# Antibody Fv design against ribosomal protein L29

The target is 50S ribosomal protein L29 from Parvularculaceae.

Target sequence: MTDRANAETVREKIAELSDLRLQALAFRVWRAARSKQKKQRSRAMRLAPLFRAELKSRRLVESPAAE

Starting Fv, numbered sequentially along each chain: VH: QVQLVQSGSEVKKPGASVKVSCKASGYDLFPYEISWVRQAPGQGLEWMGWINPFYEKTKYGNNLQGRVTVTTDTSTATAYMEVRSLTSDDTAVYYCARRSLFVLSNNKEVWGQGTLVTVSS VL: DVVMTQSPLSLPVTLGQPASISCRSSQSLLYRNGNNYLNWFQQRPGQSPRRLIYKASNRDSGVPDRFSGSGSGTTFTLKISRVEAEDVGIYYCMQNVHASYTFGQGTKVEIK

The predicted pose of the binder on its target:
């Protein structure tokens, strides 16, 4: 099993989330990315790009000056 | 209730630097844009720059670029703004402001209480 | 930089009467997503600024409904339907679509 296949499965699960659940989980992911616990931090850092991409895709984040 | 608490007032001499802190009570700095805005005595508002943790970017006002640095310390939920090479023209109240990037959140912009920086010889 | 021009700069008002402030930008504030990134702020004497309106017409949380915003592109208006004593202060428009965010000069609202 490859990391690519796991990322695609996680991406599909993220895509199924409601907008509100996506926002709530994204907040938790970014909070976990600053955790002092290495495993929690590493997992969150791998998830964050997937959540960022989905939030942008749905236009749930607005920062025109940032692009 | 969310508060942004800024560091106390400062008196500086020309050529010095000042670093103002802005601490968010009870909240992470993500997913917020943190802007810094100043107001010279009797004058209007001037945007100085922002830090955007979601995009991992900073941007600065065109007339202040090079002298201003904004940073964050996520472990303490504190944003910082430093102004170098101060002149009397930098005498102002400096505000931090926090804006949520999420479209669906209850959208309220929160401002700090302001920090007076006085630059005099 | 996008120049934001407010009119009038001084606005004496009568309690209970409507008030209107205009803001014009030197560039369109309309973004490709259909939103106009124009904000209105209130600064009461001795206080920090407070956002009233974002994206041209949306009231911030806790802002009374007597405040309304309208406009598109380069021309925008803030209206107060019935002025109250606590509305005294300076009002600023601000754009946050283009790189360097910019404010208007401010409009001072005073009771006659």
């Amino acid at each position: 099993m490859t990391d690519r296949a796991n990322a695609e499965t996680v991406r599909e699960k993220i895509a199924e989330l409601s907008d509100l659940r996506l926002q709530a989980l994204a907040f938790r992911v970014w909070r976990a990315a600053r955790s002092k616990q290495k495993k929690q931090r590493s997992r969150a850092m791998r998830l964050a790009p997937l959540f960022r991409a989905e939030l942008k895709s749905r236009r749930l984040v607005e920062s025109p000056a940032a692009e | 209730q969310v508060q942004l608490v800024q560091s106390g007032s400062e008196v500086k001499k020309p050529g010095a630097s000042v670093k103002v802190s802005c601490k968010a009570s009870g909240y992470d700095l993500f997913p917020y844009e943190i802007s810094w805005v100043r107001q010279a005595p009797g004058q209007g508002l001037e945007w100085m720059g922002w830090i955007n943790p979601f995009y991992e970017k900073t941007k600065y006002g065109n007339n202040l670029q090079g002298r201003v640095t904004v940073t964050t310390d996520t472990s303490t939920a504190t944003a910082y703004m430093e102004v170098r090479s101060l002149t009397s023209d930098d005498t102002a109240v400096y505000y931090c402001a926090r804006r949520s990037l999420f479209v669906l959140s209850n959208n309220k912009e929160v401002w700090g209480q302001g920090t007076l920086v006085t630059v005099s010889s | 930089d996008v120049v934001m021009t407010q009119s009038p700069l001084s606005l004496p008002v009568t309690l209970g009467q409507p008030a209107s402030i205009s803001c014009r930008s030197s560039q369109s504030l309309l973004y490709r997503n259909g939103n106009n990134y124009l904000n209105w702020f209130q600064q009461r004497p001795g206080q920090s600024p407070r956002r009233l309106i974002y994206k041209a017409s949306n009231r911030d949380s806790g802002v009374p409904d007597r405040f309304s915003g309208s406009g598109s592109g380069t021309t925008f208006t803030l209206k107060i339907s019935r002025v109250e004593a606590e509305d005294v202060g300076i009002y600023y428009c601000m754009q946050n679509v283009h790189a360097s965010y910019t404010f208007g000069q401010g409009t001072k609202v005073e009771i006659k």

All structures and changes in binding described here are predictions, not measurements.

## Step 1

Mutating heavy phenylalanine 54 to tyrosine and light tyrosine 37 to isoleucine probably gives a worse binder than the starting design, which remains the parent. In CDR-H2, heavy Tyr54 keeps target Arg52 and Leu55 but loses Lys56, Val61 and the backbone hydrogen bond to Arg52. In CDR-L1, light Ile37 only grazes target Glu62 and Pro64, and lacks the hydroxyl that bonded to Glu62. Either loss could explain the result.

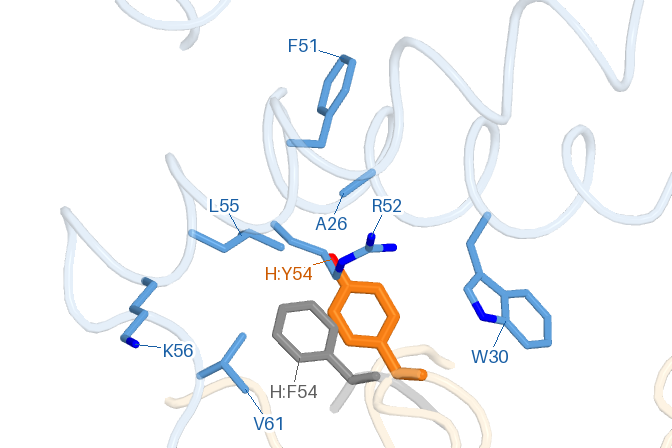
Heavy phenylalanine 54 to tyrosine near target Arg52, Leu55 and Val61, with the old side chain gray, the new one orange and target residues blue. Throughout, dashed lines are the polar contacts of just the one model drawn; the description keeps to bonds found in a majority of the models.

## Step 2

If heavy asparagine 52 becomes glutamine and light valine 97 becomes glutamate, the complex is predicted to form more readily. The longer amide of heavy Gln52 preserves the hydrogen bond to target Ser63, while light Glu97, in CDR-L3, rests against target Pro64, which valine only brushed. Elsewhere, heavy Phe30 and Phe102 reach target Phe27, and heavy Ser105 bonds to target Gln23. These gains may outweigh a few lost contacts along the target's C-terminal tail. Both mutations enter the parent.

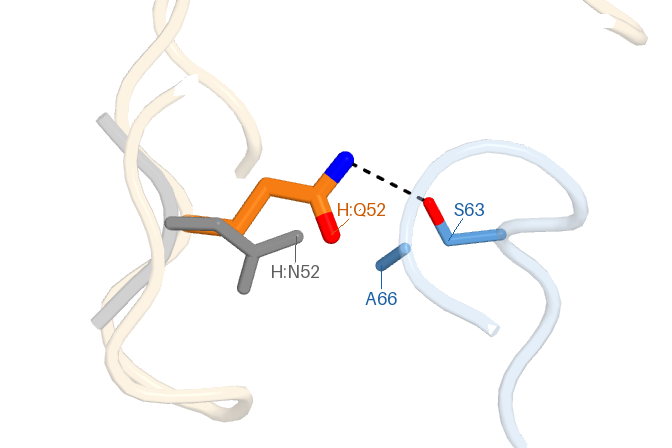
Heavy asparagine 52 to glutamine, with target Ser63 and Ala66.

## Step 3

Were the parent to take on heavy proline 31 to aspartate and heavy tyrosine 55 to arginine, the expected result would be a loss of binding. Heavy Asp31 still meets target Phe27, though a carboxylate is a poor partner for an aromatic face. Heavy Arg55 turns a hydrogen bond with target Glu67 into a salt bridge, but gives up the ring's contacts with Lys56 and Ser63. The new charge pair apparently does not cover the costs, and the parent stands.

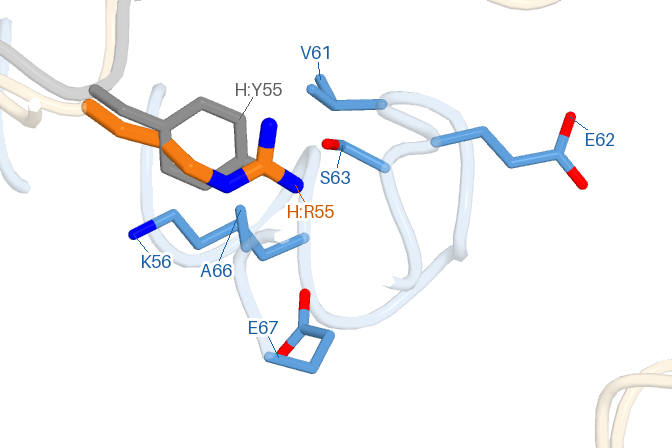
Heavy tyrosine 55 to arginine, with target Lys56, Ser63, Ala66 and Glu67.

## Step 4

When heavy phenylalanine 30 to tyrosine and light arginine 32 to lysine are modeled, the complex is destabilized. Heavy Tyr30, in CDR-H1, holds target Trp30 but leaves Phe27, perhaps because a hydroxyl suits this nonpolar patch poorly. Light Lys32 keeps the positive charge, yet the shorter side chain does not sustain arginine's salt bridge with target Glu67. Neither mutation is kept.

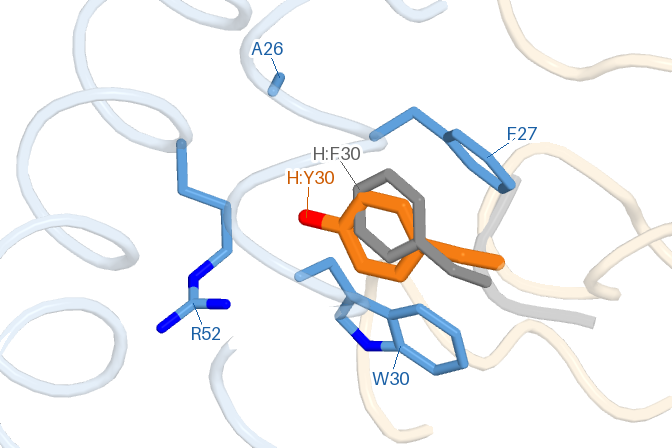
Heavy phenylalanine 30 to tyrosine, with target Ala26, Phe27 and Trp30.

## Step 5

With heavy aspartate 28 to arginine and light tyrosine 37 to phenylalanine, the predicted association deteriorates. Heavy Asp28 lay at the fringe of target Arg31, and its replacement brings positive charge to a basic helix while only skimming target Phe27. Light Phe37 lies against target Glu62 and Pro64 but cannot hydrogen-bond to the glutamate. Heavy Pro31 and Phe102 also lose target Phe27, so the cost may be spread across the interface. The parent is unchanged.

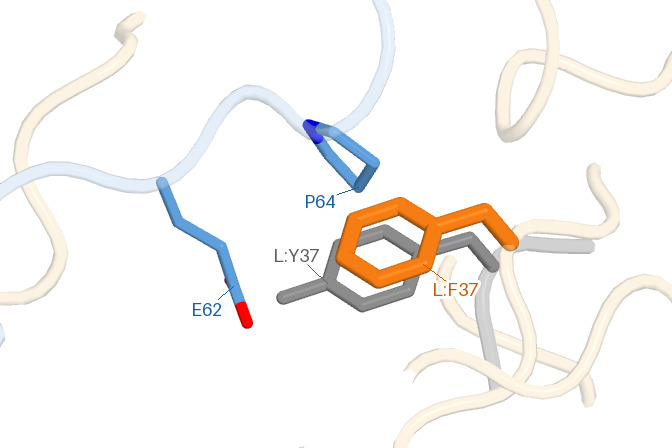
Light tyrosine 37 to phenylalanine, with target Glu62 and Pro64.

## Step 6

The variant with heavy tyrosine 55 to arginine and heavy phenylalanine 102 to tyrosine has an estimated affinity far below the parent's. The binder settles in a different position, with heavy Arg55 close to target Arg52, where like charges should repel. In CDR-H3, heavy Tyr102 retains target Phe27, Leu55 and Val61 but exchanges Gln23 for Trp30. Heavy Gln52 loses its bond to target Ser63. Both mutations are dropped.

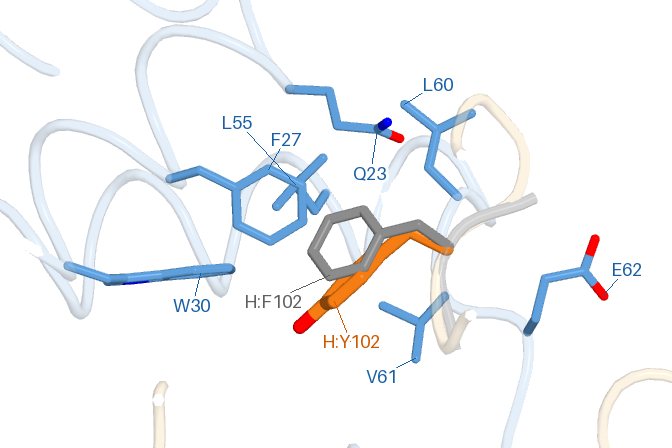
Heavy phenylalanine 102 to tyrosine, with target Gln23, Phe27, Trp30, Leu55 and Val61.

## Step 7

Heavy phenylalanine 54 to tryptophan, together with light lysine 55 to aspartate, probably makes a much worse binder. No reliable bound structure emerges, so there are no new contacts to inspect. In the parent, heavy Phe54 sits among target Trp30, Arg52, Leu55, Lys56 and Val61, and light Lys55, in CDR-L2, pairs with target Glu62. Reversing that charge could introduce repulsion, and the larger ring may not fit these surroundings, but the effects cannot be separated. The parent stays.

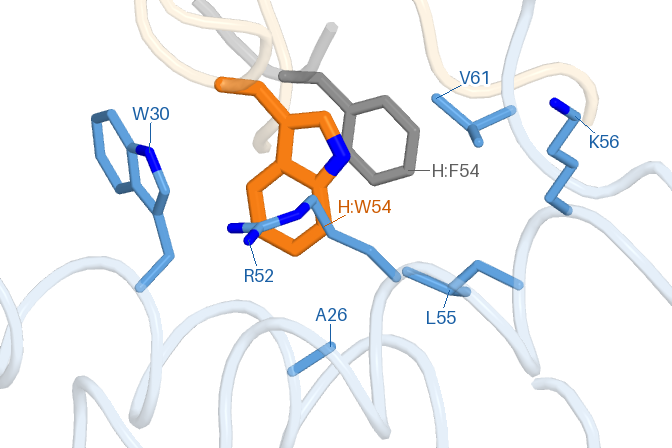
Heavy phenylalanine 54 to tryptophan, with target Trp30, Arg52, Leu55 and Val61.

## Step 8

If the parent undergoes heavy tyrosine 55 to threonine, light tyrosine 37 to serine, light glutamate 97 to isoleucine and light histidine 98 to methionine, the complex is expected to form far less readily. Heavy Thr55 and light Ser37 keep hydroxyls but seem too short to reach the target's tail, and neither holds a lasting contact. Light Ile97 leaves target Pro64. Light Met98 gains target Ala66, apparently little compensation for the missing rings. None is retained.

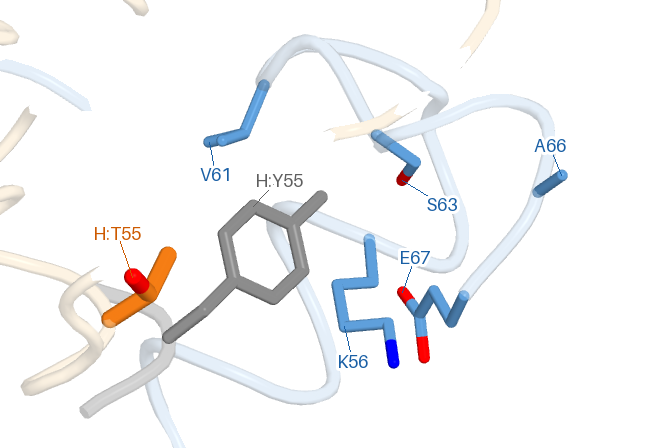
Heavy tyrosine 55 to threonine, with target Lys56, Ser63, Ala66 and Glu67.

## Step 9

Were the light chain to take on tyrosine 31 to phenylalanine, asparagine 33 to arginine, asparagine 96 to aspartate and tyrosine 101 to arginine, a large loss of binding would be predicted. Light Phe31 loses target Pro64 and the hydrogen bond to Glu67, and light Arg101 loses target Ala65. Light Arg33 presses against the like charge of target Arg59, while light Asp96 stays peripheral. The binder moves on the target, plausibly through lost support and repulsion together. The parent is kept.

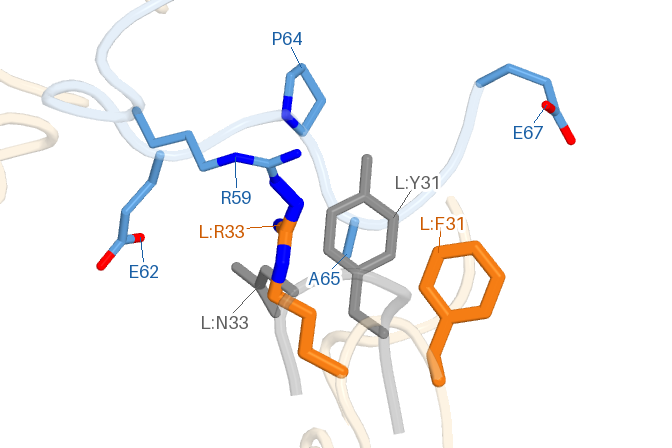
Light asparagine 33 to arginine and tyrosine 31 to phenylalanine, with target Arg59, Pro64 and Glu67.

## Step 10

Modeling heavy glutamine 52 to threonine and heavy leucine 104 to alanine strongly destabilizes the complex. Heavy Thr52 loses the hydrogen bond to target Ser63 that both asparagine and glutamine made. Heavy Leu104 covered target Asp19, Leu20 and Leu60, and alanine's methyl group reaches none of them. Neighboring heavy Ser105 also releases target Gln23, suggesting that the CDR-H3 tip has lost its footing. Both mutations are discarded.

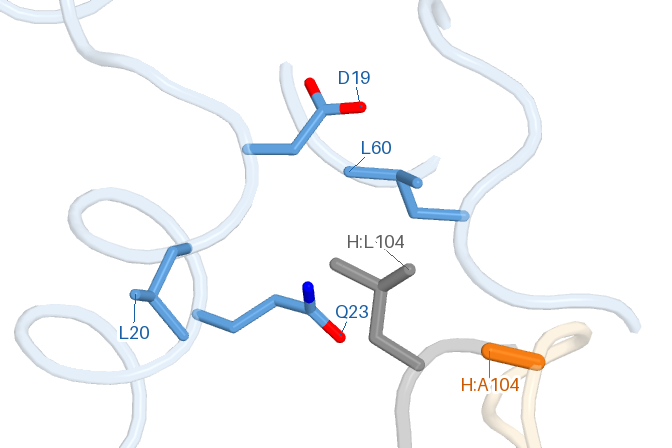
Heavy leucine 104 to alanine, with target Asp19, Leu20, Gln23 and Leu60.

## Step 11

With heavy phenylalanine 30 to leucine and heavy phenylalanine 54 to tryptophan, the modeled association improves. Heavy Leu30 keeps target Phe27 and Trp30 with less bulk. Heavy Trp54 retains target Trp30 and Leu55, trades Arg52, Lys56 and Val61 for Ala26 and Phe27, and moves its backbone hydrogen bond to Trp30. Heavy Glu56 switches its salt bridge from target Arg52 to Arg34.

Tryptophan alone therefore cannot explain step 7 in any general way: leucine may make room for it here, or the light-chain charge reversal may have caused that loss. This pair joins the parent.

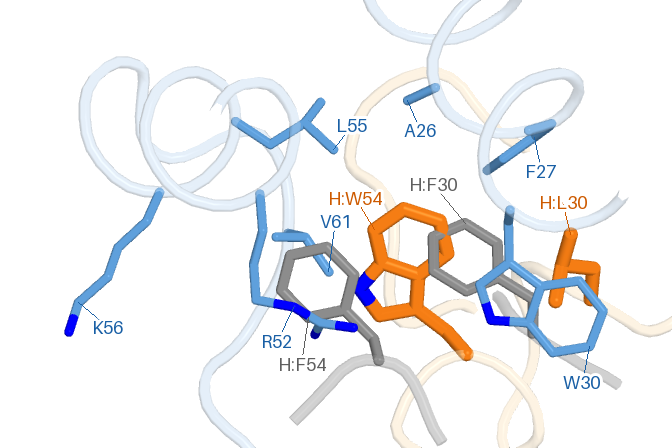
Heavy phenylalanine 54 to tryptophan and phenylalanine 30 to leucine, with target Ala26, Phe27, Trp30 and Leu55.

## Step 12

Combining heavy tryptophan 54 to leucine, heavy tyrosine 55 to tryptophan, heavy leucine 104 to asparagine and light glutamate 97 to valine puts the estimated affinity far below the parent's. Heavy Leu54 keeps only target Trp30 from the indole's broad footprint, and polar heavy Asn104 leaves target Asp19 and Leu20. Heavy Trp55 adds target Arg52, while light Val97 makes only glancing contact. Lost nonpolar coverage is the likeliest cause, and the parent stands.

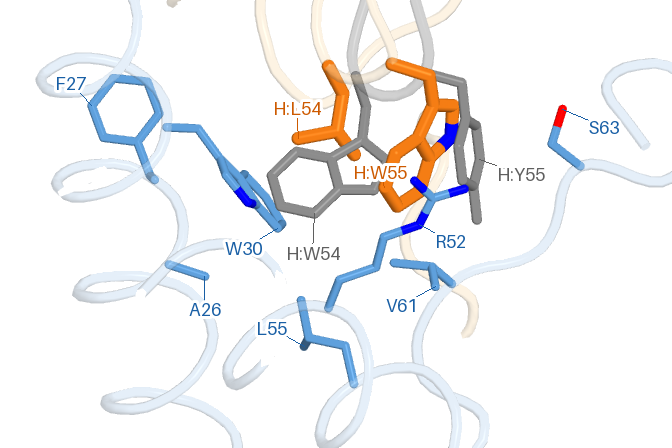
Heavy tryptophan 54 to leucine and tyrosine 55 to tryptophan, with target Phe27, Trp30, Arg52 and Val61.

## Step 13

Changing heavy proline 31 to phenylalanine, tryptophan 54 to isoleucine, tyrosine 55 to phenylalanine and phenylalanine 102 to leucine probably gives a much worse binder. The Fv repositions. Heavy Phe31 spreads over target Ala26, Phe27 and Leu55, and heavy Phe55 gains contacts along the tail. However, heavy Ile54 meets only target Arg52, and heavy Leu102 only target Gln23. Rings added elsewhere do not seem to replace those removed, and the set is dropped.

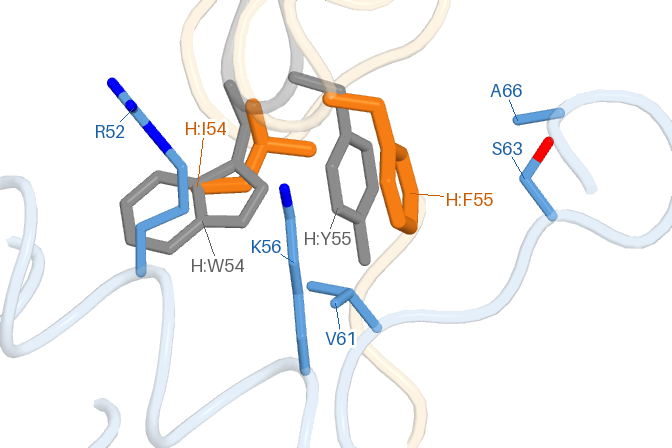
Heavy tyrosine 55 to phenylalanine and tryptophan 54 to isoleucine, with the old binder laid onto the new pose beside target Arg52, Lys56, Val61 and Ala66.

## Step 14

If the heavy chain undergoes aspartate 28 to glutamate, leucine 30 to phenylalanine, arginine 99 to threonine and valine 103 to leucine, the complex is predicted to form far less readily. Its structure is too uncertain to explain why. In the parent, heavy Asp28 pairs with target Arg31, heavy Arg99 lies near target Glu62, and heavy Val103 bonds backbone to backbone with target Leu60. As in step 7, heavy Phe30 and Trp54 occur together, which hints at crowding without establishing it. The parent is unchanged.

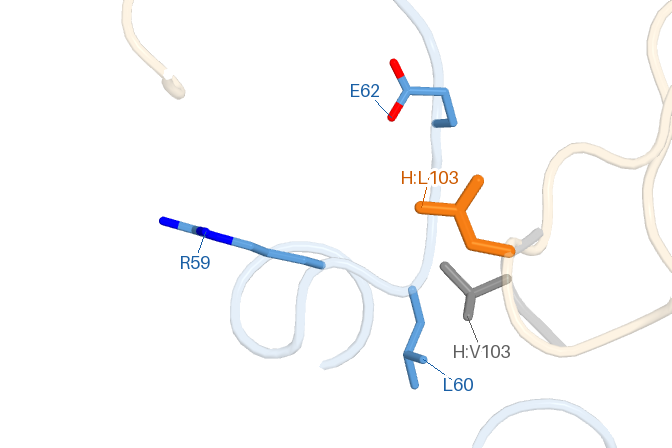
Heavy valine 103 to leucine, with target Arg59, Leu60 and Glu62.

## Step 15

Were the parent to take on heavy proline 53 to leucine, heavy lysine 57 to arginine, light tyrosine 37 to aspartate and light histidine 98 to tyrosine, the predicted result would be improved binding. Heavy Leu53 lies against target Trp30, which proline only skimmed. Heavy Arg57 forms a salt bridge with target Glu67, and light Tyr98 covers target Ala66, where neither predecessor held a contact. Light Glu97 and Ala99 add backbone hydrogen bonds to that alanine.

Light Asp37 sits clear of the target, though its tyrosine was already marginal in this parent, and light Lys55 loses target Glu62. The gains appear to outweigh this, and all four mutations are carried forward.

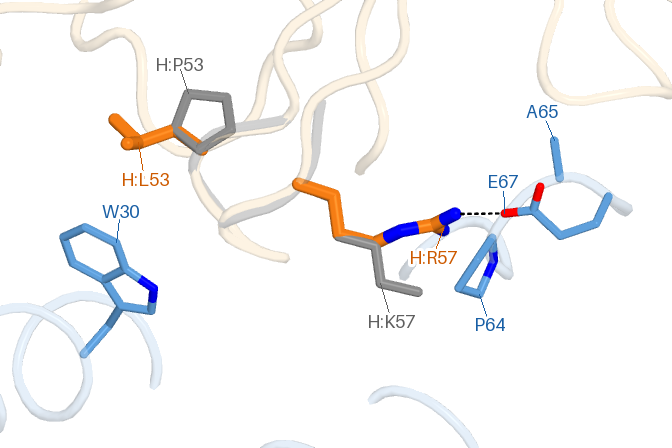
Heavy lysine 57 to arginine and proline 53 to leucine, with target Trp30 and Glu67.

## Final design and the target's preferences

The step 15 design is the best overall, predicted to bind far better than the start through a confidently modeled interface.

Final sequence: VH: QVQLVQSGSEVKKPGASVKVSCKASGYDLLPYEISWVRQAPGQGLEWMGWIQLWYERTKYGNNLQGRVTVTTDTSTATAYMEVRSLTSDDTAVYYCARRSLFVLSNNKEVWGQGTLVTVSS VL: DVVMTQSPLSLPVTLGQPASISCRSSQSLLYRNGNNDLNWFQQRPGQSPRRLIYKASNRDSGVPDRFSGSGSGTTFTLKISRVEAEDVGIYYCMQNEYASYTFGQGTKVEIK

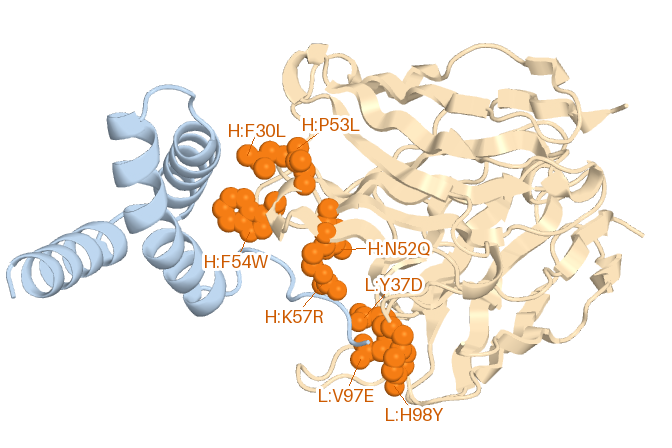
The final complex, with the target pale blue, the binder pale orange and side chains that differ from the start as orange spheres.

Since no mutation is tested alone, these preferences are inferences. The predictions favor nonpolar coverage of target Ala26, Phe27, Trp30 and Leu55, using large rings at heavy 54 and 102, compact Leu30 and Pro31 on the heavy chain, and heavy Leu53 alongside. At the CDR-H3 tip, they favor heavy Leu104 against target Asp19 and Leu20, with heavy Ser105 bonding to target Gln23.

Along the target's tail, they favor backbone pairing: heavy Val103 with Leu60, heavy Leu101 with Glu62, and light Glu97 and Ala99 with Ala66. Tyrosines at heavy 55 and light 98 lie against this stretch. Charges are best matched locally, with heavy Asp28 and Glu56 facing target Arg31 and Arg34, heavy Arg99 facing target Glu62, and heavy Arg57 and Lys59 facing target Glu67.

The predictions disfavor designs that shrink heavy 54, 102 or 104, add hydroxyls to the rings at heavy 30, 54 or 102, replace heavy Tyr55, or bring arginine close to target Arg52 or Arg59.